# Redesigning a minibinder against isoflavone reductase homolog PCBER1-like

The target is isoflavone reductase homolog PCBER1-like, from Mesangiospermae.

Target sequence: FVEPAKSAYATKARIRRTIEAEGIPYTYVSSNFFAAYFLPSLSQPGGATSPPRDKVVILGDGNPKAVFNKEEDIATYIIKAVDDPRTLNKILYIRPSANALSFNDLVSLWENKIGKTLERIYVPEEQLIKQIQESSPPLNMILSIAHCVYVKGDHTNFEIEPSFGVEATTLYPDVKYTTVDEFLNQFL

Starting binder: SSLERLLRLLEEKSKDSPIVVDDDDDDGRVRPLSLEELKKKKKKRFIKVFPDSYGNADIAILNIPR

This is the structural model for those sequences.
Amino acid sequence: FVEPAKSAYATKARIRRTIEAEGIPYTYVSSNFFAAYFLPSLSQPGGATSPPRDKVVILGDGNPKAVFNKEEDIATYIIKAVDDPRTLNKILYIRPSANALSFNDLVSLWENKIGKTLERIYVPEEQLIKQIQESSPPLNMILSIAHCVYVKGDHTNFEIEPSFGVEATTLYPDVKYTTVDEFLNQFL
Amino acid sequence: SSLERLLRLLEEKSKDSPIVVDDDDDDGRVRPLSLEELKKKKKKRFIKVFPDSYGNADIAILNIPR
């Protein structure tokens, strides 16, 4: 990982180790990306409130998968997990299969909805790292988190080990989560 | 914000479960509760949200022994 995100992740890990050292029974919840934070702009720079219709910037090669969850669904899974012994002393990952999308798949999904092909501008990792180094907060944090997820695949580059973690849709198959496909319809 | 939206949703959905999100400081700003502060609360279970305004949440559900 790259700074400033590397230090932020280390701080989160240290807090978790403190909870564990205190002997406090826990469930940690990994929400992944908030859909309402990332999808209105399709993760584009510049604070857009609607996805692009002409050009799209893709960080890296666009193949690592990111996970997007609607905030209401995140809240639903957390509340179901509060008293669930299957989550005790484990990480609950909210990683619905329909919402784990590569940047390339995300762009293709949007293109199909608008009936138009976008020009894809791929930013190599080295260029992204340079942009992070030249940026100040909050942009450098935003870009370094994007690097972790879209270039290094931090949401999906690991298997969930059953002794340490559980996946929310596996535990709660009756919860009907909003797919990325469904979420994007509001921007048509 | 998305974090504020998540916090509000957790409060609404948790009416039957005790939840402590964050505490205000003396000037009205929200700050994280320490483990020592959580241990002093009467509630058995807490949802602690780690402040992070970058489009995700790391959350701990904590079962403080009585």

All structures and binding effects described here are computed, not measured.

## Mutant 1

Carrying p.Leu10Met and p.Ala57Glu, the binder is predicted to attach less firmly than the starting template. Both positions keep their target partners, but binder Ile47 and Ile59 slip off target Ile78, and binder Asp52 loses its salt bridge to target Lys12. The cost may therefore be indirect.

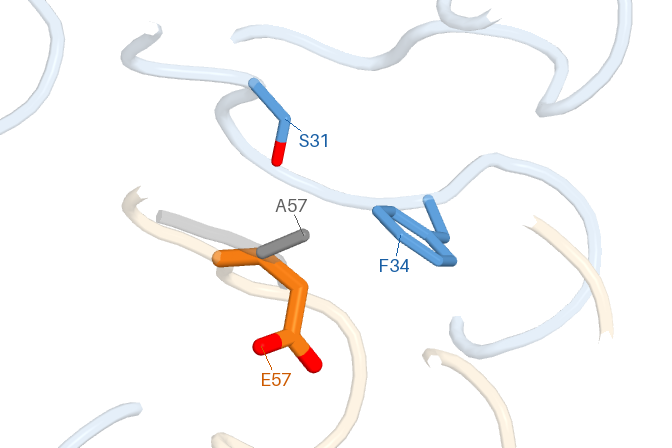
Mutation p.Ala57Glu beside target Ser31 and Phe34, with the old side chain gray, the new one orange and the target blue. Each close-up shows one of several predicted models, with close polar atoms joined by dashes; a bond that most other predictions lack is treated as absent in the text.

## Mutant 2

Against the template, p.Ser53Gly, p.Asp58Glu and p.Asn63Tyr are predicted to improve binding. In the binder's third strand, Tyr63 keeps the backbone hydrogen bond to target Pro25, adds packing against target Tyr26 and Leu88, and hydrogen-bonds to the target's Asp83 backbone. Binder Glu58 preserves the salt bridge to target Arg16, while Gly53 remains marginal. The tyrosine's reach plausibly helps, though it is not tested alone. This becomes the template.

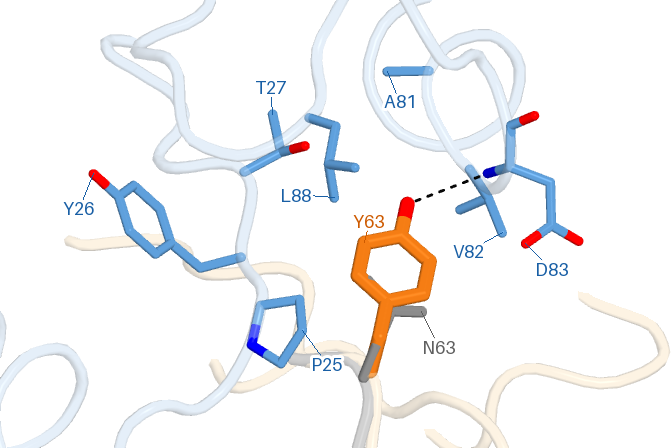
Mutation p.Asn63Tyr with target Pro25, Tyr26, Asp83, Leu88 and their neighbors.

## Mutant 3

Built from the template, the p.Ser2Leu, p.Leu33Val, p.Glu58Tyr and p.Leu62Val mutant is predicted to be much the weaker binder. Binder Leu2 cannot make serine's hydrogen bond to target Glu71, and Tyr58 lacks the charge to pair with target Arg16. Both shorter valines lose target Ile19.

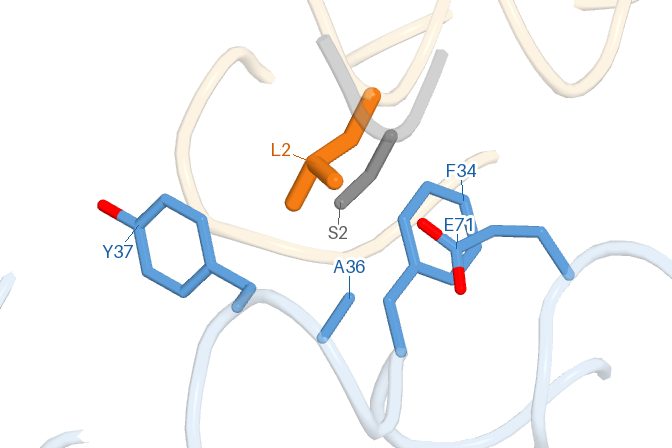
Mutation p.Ser2Leu near target Phe34, Ala36, Tyr37 and Glu71.

## Mutant 4

Introduced into the template, p.Leu6Val and p.Phe50Gln produce a predicted loss in binding. In the binder's first helix, Val6 retains target Ala75 but falls short of Phe34 and Ile74. Polar Gln50 gives up the ring's contact with target Ile15. Lost hydrophobic packing is the likely cost.

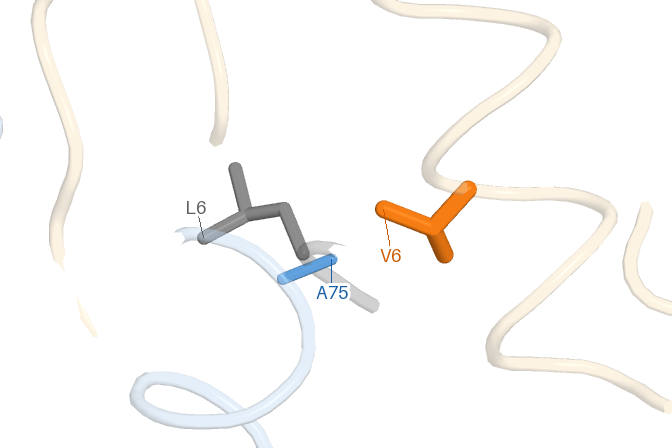
Mutation p.Leu6Val beside target Ala75, with the old binder laid onto the new pose.

## Mutant 5

If p.Leu3Pro, p.Ile47Tyr, p.Ala57Trp and p.Glu58Ala are made, the binder is expected to bind far worse. Binder Tyr47 still meets target Ile78, but Pro3 and Trp57 find no lasting partner, and Ala58 forfeits the salt bridge to target Arg16. Binder Gly55 also loses its backbone bond to target Phe34, perhaps because the nearby tryptophan is hard to accommodate.

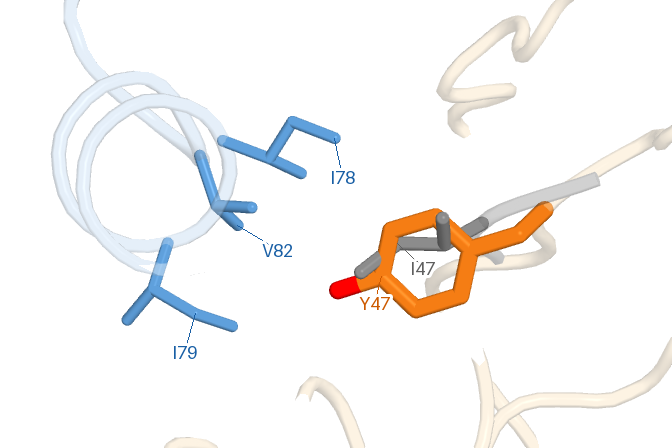
Mutation p.Ile47Tyr with target Ile78, Ile79 and Val82.

## Mutant 6

For p.Arg5Tyr, p.Leu10Ile and p.Tyr54Thr, predicted binding moves downward. The binder's loop residue Tyr54 spans target Pro138, Met141, Ile142 and Ile145, whereas threonine reaches only Ile145. Binder Ile10 drops target Ile79, and Tyr5 trades a salt bridge with target Glu72 for a hydrogen bond. Each change could contribute.

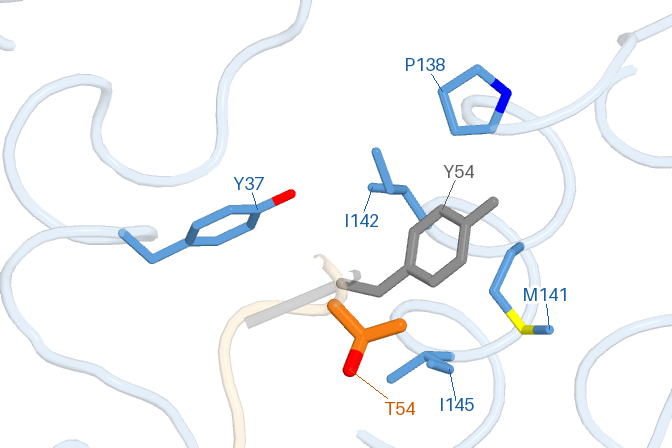
Mutation p.Tyr54Thr beside target Tyr37, Pro138, Met141, Ile142 and Ile145.

## Mutant 7

With p.Gly53Asn, p.Tyr54Arg and p.Ile61Val, the binder is predicted to hold on less firmly. Binder Asn53 merely grazes target Tyr37, as glycine does. Arg54 reaches target Met141 and Ile145 but not Pro138 or Ile142, suggesting that this nonpolar patch prefers a ring. Binder Val61 keeps its backbone bond and target Val82, but stops packing against Thr27, Ile78 and Ala81.

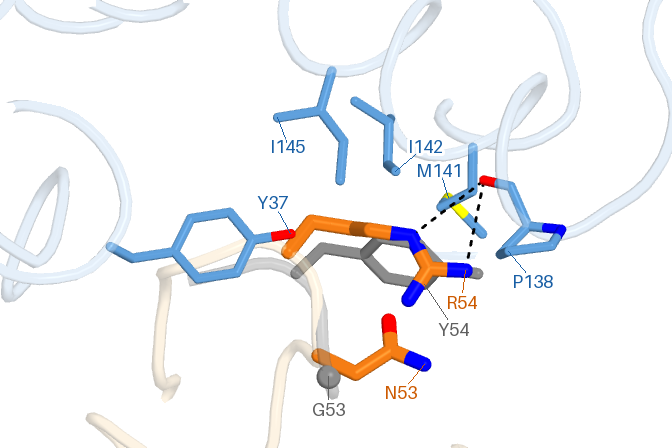
Mutations p.Tyr54Arg and p.Gly53Asn with target Tyr37, Pro138, Met141, Ile142 and Ile145.

## Mutant 8

Relative to the template, p.Ile47Trp and p.Ile61Leu are predicted to make a poorer binder. Binder Trp47 extends from target Ile78 onto Ile79 and Val82, yet Leu61 sheds the same packing that valine does. Since leucine and isoleucine are equal in size, shape probably matters here.

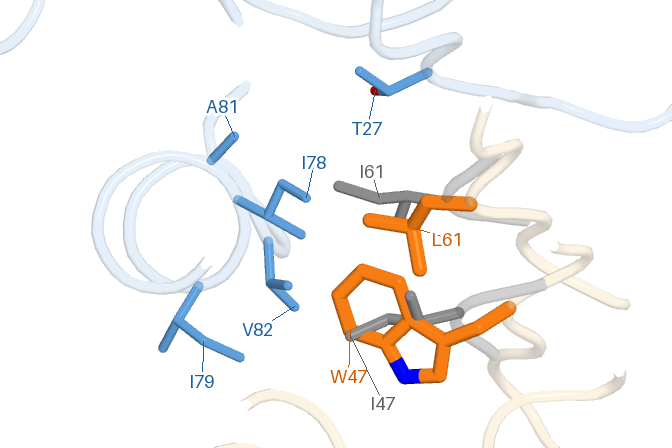
Mutations p.Ile61Leu and p.Ile47Trp with target Thr27, Ile78, Ile79, Ala81 and Val82.

## Mutant 9

The p.Asn56Ser mutant is predicted to be a stronger binder than the template. This loop position only brushes the target before and after, but its neighbors gain: binder Ala57 forms a backbone-to-backbone hydrogen bond with target Ser31, and binder Glu58 a hydrogen bond with target Ser30. The smaller residue may let the adjoining strand settle. This becomes the template.

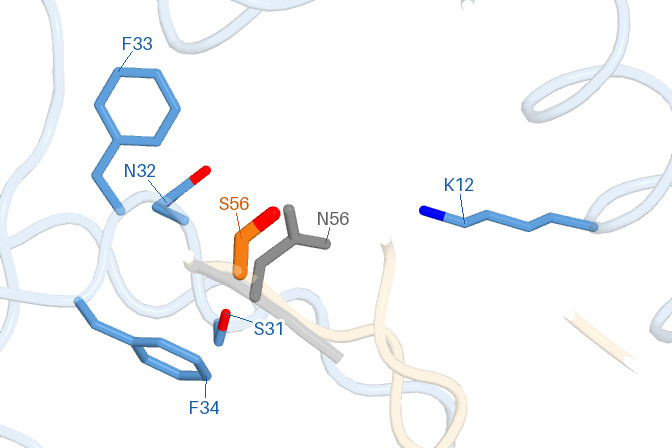
Mutation p.Asn56Ser near target Lys12, Ser31, Asn32, Phe33 and Phe34.

## Mutant 10

Together, p.Asp24Leu and p.Pro32Asn produce a predicted gain in binding. Binder Asp24 has no stable partner, whereas leucine rests against Thr11 and Ile15 on a target helix. Position 32 stays out of contact, though binder Leu33 picks up target Thr18. Added nonpolar packing is a reasonable explanation, and both mutations enter the template.

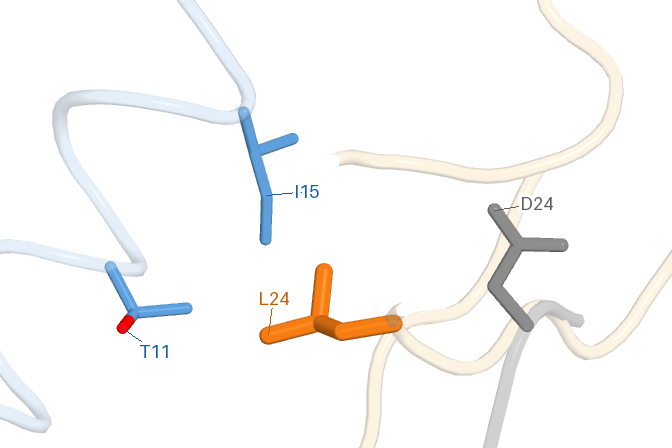
Mutation p.Asp24Leu with target Thr11 and Ile15, the old binder laid onto the new pose.

## Mutant 11

If p.Leu6Ile, p.Leu24Phe, p.Leu38Asp and p.Arg45Glu are made, the binder is expected to bind worse. Binder Glu45 replaces a salt bridge to target Asp83 with a like-charge pairing, the clearest liability. Binder Ile6 exchanges target Ala75 for Glu71, Phe24 keeps leucine's partners, and Asp38 loses a faint touch on target Ile24.

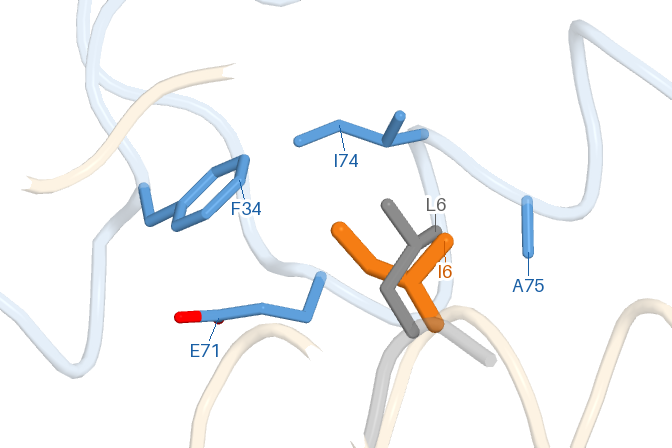
Mutation p.Leu6Ile among target Phe34, Glu71, Ile74 and Ala75.

## Mutant 12

For p.Ser2Asn and p.Leu10Ser, the predicted direction of binding is down. Binder Asn2 loses serine's hydrogen bonds to target Glu71 and the Tyr37 backbone, and little Ser10 retains target Ile79 but not Ala75 or Ile78. Binder Leu6 also leaves target Phe34 and Ile74, suggesting that the first helix is reseated.

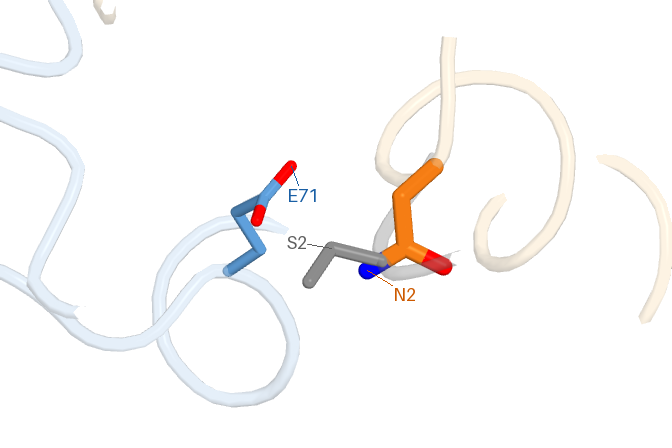
Mutation p.Ser2Asn beside target Glu71, with the old binder laid onto the new pose.

## Mutant 13

Carrying p.Leu3Glu, p.Asp23Val, p.Ala60Tyr and p.Arg66Asn, the binder is predicted to attach more firmly. Binder Ala60 meets only target Tyr28, but tyrosine also reaches target Ile15 and Ile19, apparently filling space between strand and helix. Binder Glu3 sits more fully against target Phe34, while positions 23 and 66 remain unengaged. The credit cannot be divided, and all four join the template.

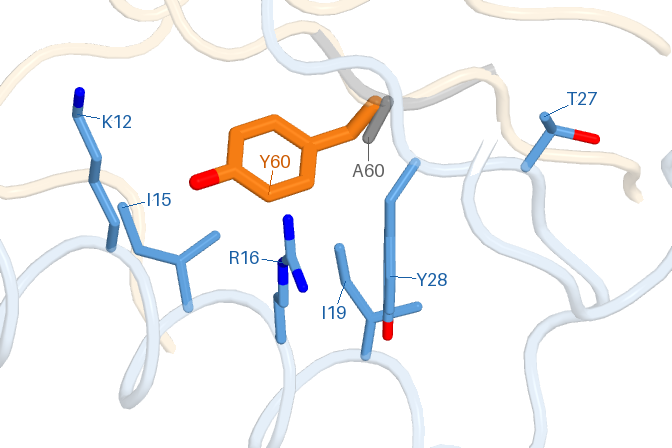
Mutation p.Ala60Tyr with target Ile15, Ile19, Tyr28 and surrounding residues.

## Mutant 14

Against the template, p.Arg29Tyr, p.Leu35Gln and p.Arg45His are predicted to weaken binding. Binder Tyr29 removes a like-charge pairing with target Arg14 and meets target Ile15, while Gln35 adds a hydrogen bond to the target's Glu22 backbone. However, binder His45 offers target Asp83 a hydrogen bond in place of a salt bridge, which may outweigh those additions.

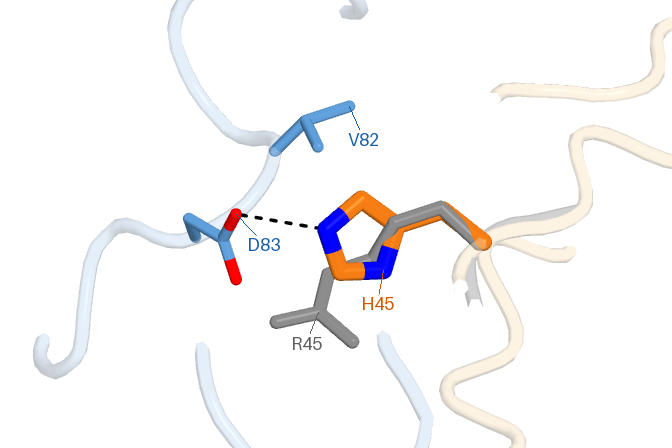
Mutation p.Arg45His beside target Val82 and Asp83.

## Mutant 15

The p.Leu6Lys, p.Glu58Phe and p.Pro65Asn mutant is predicted to be a far weaker binder than the template. Charged Lys6 abandons the target's nonpolar Phe34, Ile74 and Ala75, and binder Ser2 loses its hold too. Binder Phe58 keeps target Lys12 but cannot form glutamate's polar links to Arg16 and Ser30. Position 65 has no partner either way.

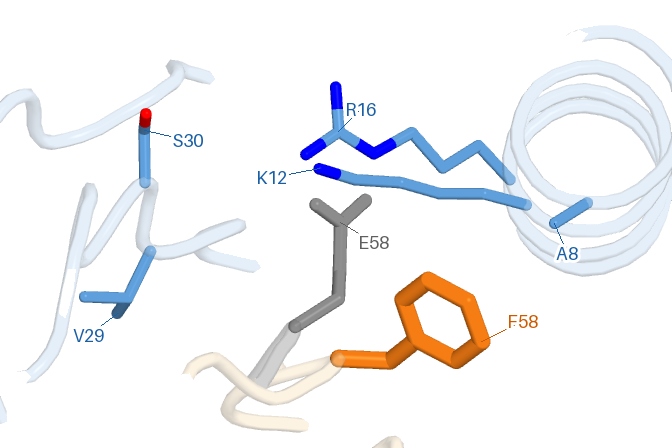
Mutation p.Glu58Phe with target Ala8, Lys12, Arg16, Val29 and Ser30.

## Mutant 16

Introduced into the template, p.Leu10Lys and p.Ala57Lys produce a large predicted loss in binding. The binder shifts position, and Lys10 leaves target Ala75, Ile78 and Ile79, presumably because burying a charge there is costly. Binder Lys57 leans against target Phe34 but loses alanine's backbone bonds to target Ser31.

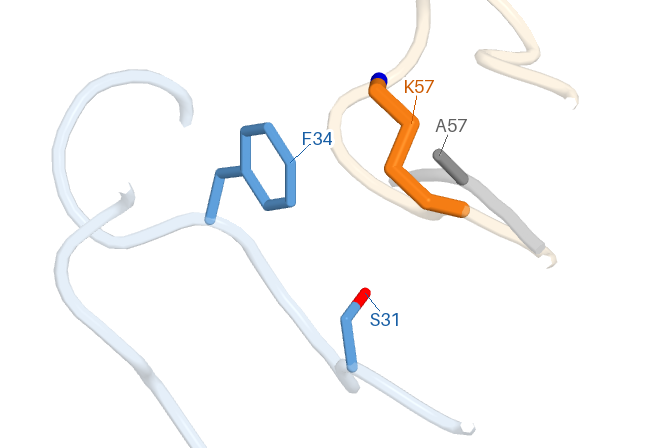
Mutation p.Ala57Lys near target Ser31 and Phe34.

## Mutant 17

With p.Leu35Asn, p.Ile61Tyr and p.Tyr63Phe, the binder is expected to bind much worse. Binder Asn35 releases target Glu22 and Ile24, and Tyr61 gains a hydrogen bond to the target's Val82 backbone but loses Ile78. Without a hydroxyl, binder Phe63 loses the bond to the target's Asp83 backbone and packs only against Pro25, hinting that the hydroxyl anchors the ring.

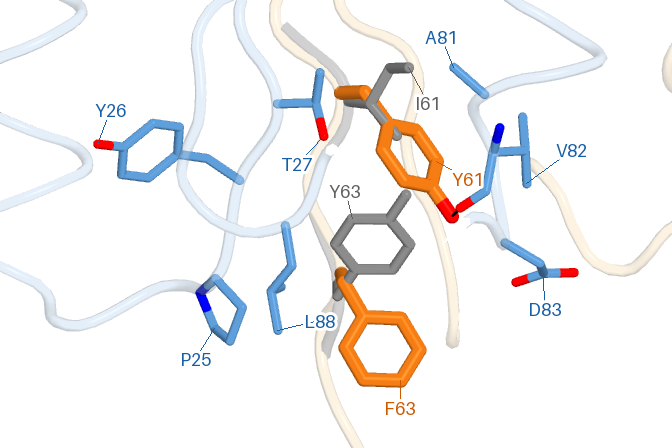
Mutations p.Ile61Tyr and p.Tyr63Phe with target Pro25, Thr27, Val82, Asp83 and their neighbors.

## Mutant 18

For p.Leu33Pro, predicted binding falls sharply. Leucine in the binder's second helix covers target Thr18 and Ile19, and proline reaches neither. Binder Leu35 also loses its backbone hydrogen bond to target Glu22, so proline may distort the local backbone as well as remove packing.

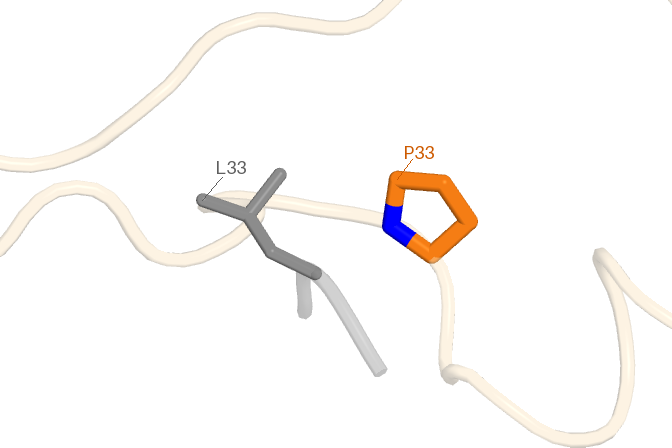
Mutation p.Leu33Pro, with the old binder laid onto the new pose and no target residue close enough to draw.

## The final design

Mutant 13 is the best overall, carrying its own mutations and those of mutants 2, 9 and 10. It is predicted to bind far better than the starting design, with a confidently modelled interface.

Final binder: SSEERLLRLLEEKSKDSPIVVDVLDDDGRVRNLSLEELKKKKKKRFIKVFPDGYGSAEIYILYIPN

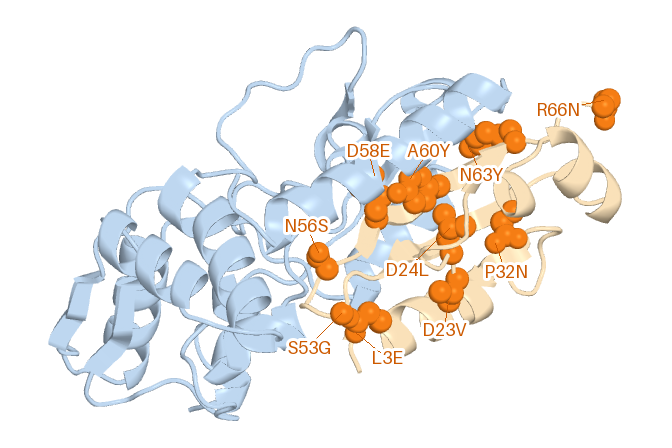
The final complex, with the target pale blue, the binder pale orange and side chains that differ from the start as orange spheres.

## What this target wants

The predictions favor a binder strand, residues 57 to 63, paired backbone to backbone with target Pro25 through Ser31. Along it they favor a small residue at 57, preceded by Ser56, an acid at 58 facing target Arg16, isoleucine at 61, and tyrosines at 60 and 63.

Around that strand, the models favor binder Leu6 and Leu10 against the target's Ile74 to Ile79 face, Leu24, Leu33 and Phe50 along its Thr11 to Ile19 helix, and Tyr54 over its Pro138 to Ile145 patch. Binder Ser2 and Arg45 supply polar partners for target Glu71 and Asp83.

The predictions argue against charge at binder positions 6 and 10, bulk at 57, losing the acid at 58, an acid at 45 and proline at 33. Most of these preferences are inferred from combined mutations, with only p.Asn56Ser and p.Leu33Pro tested alone.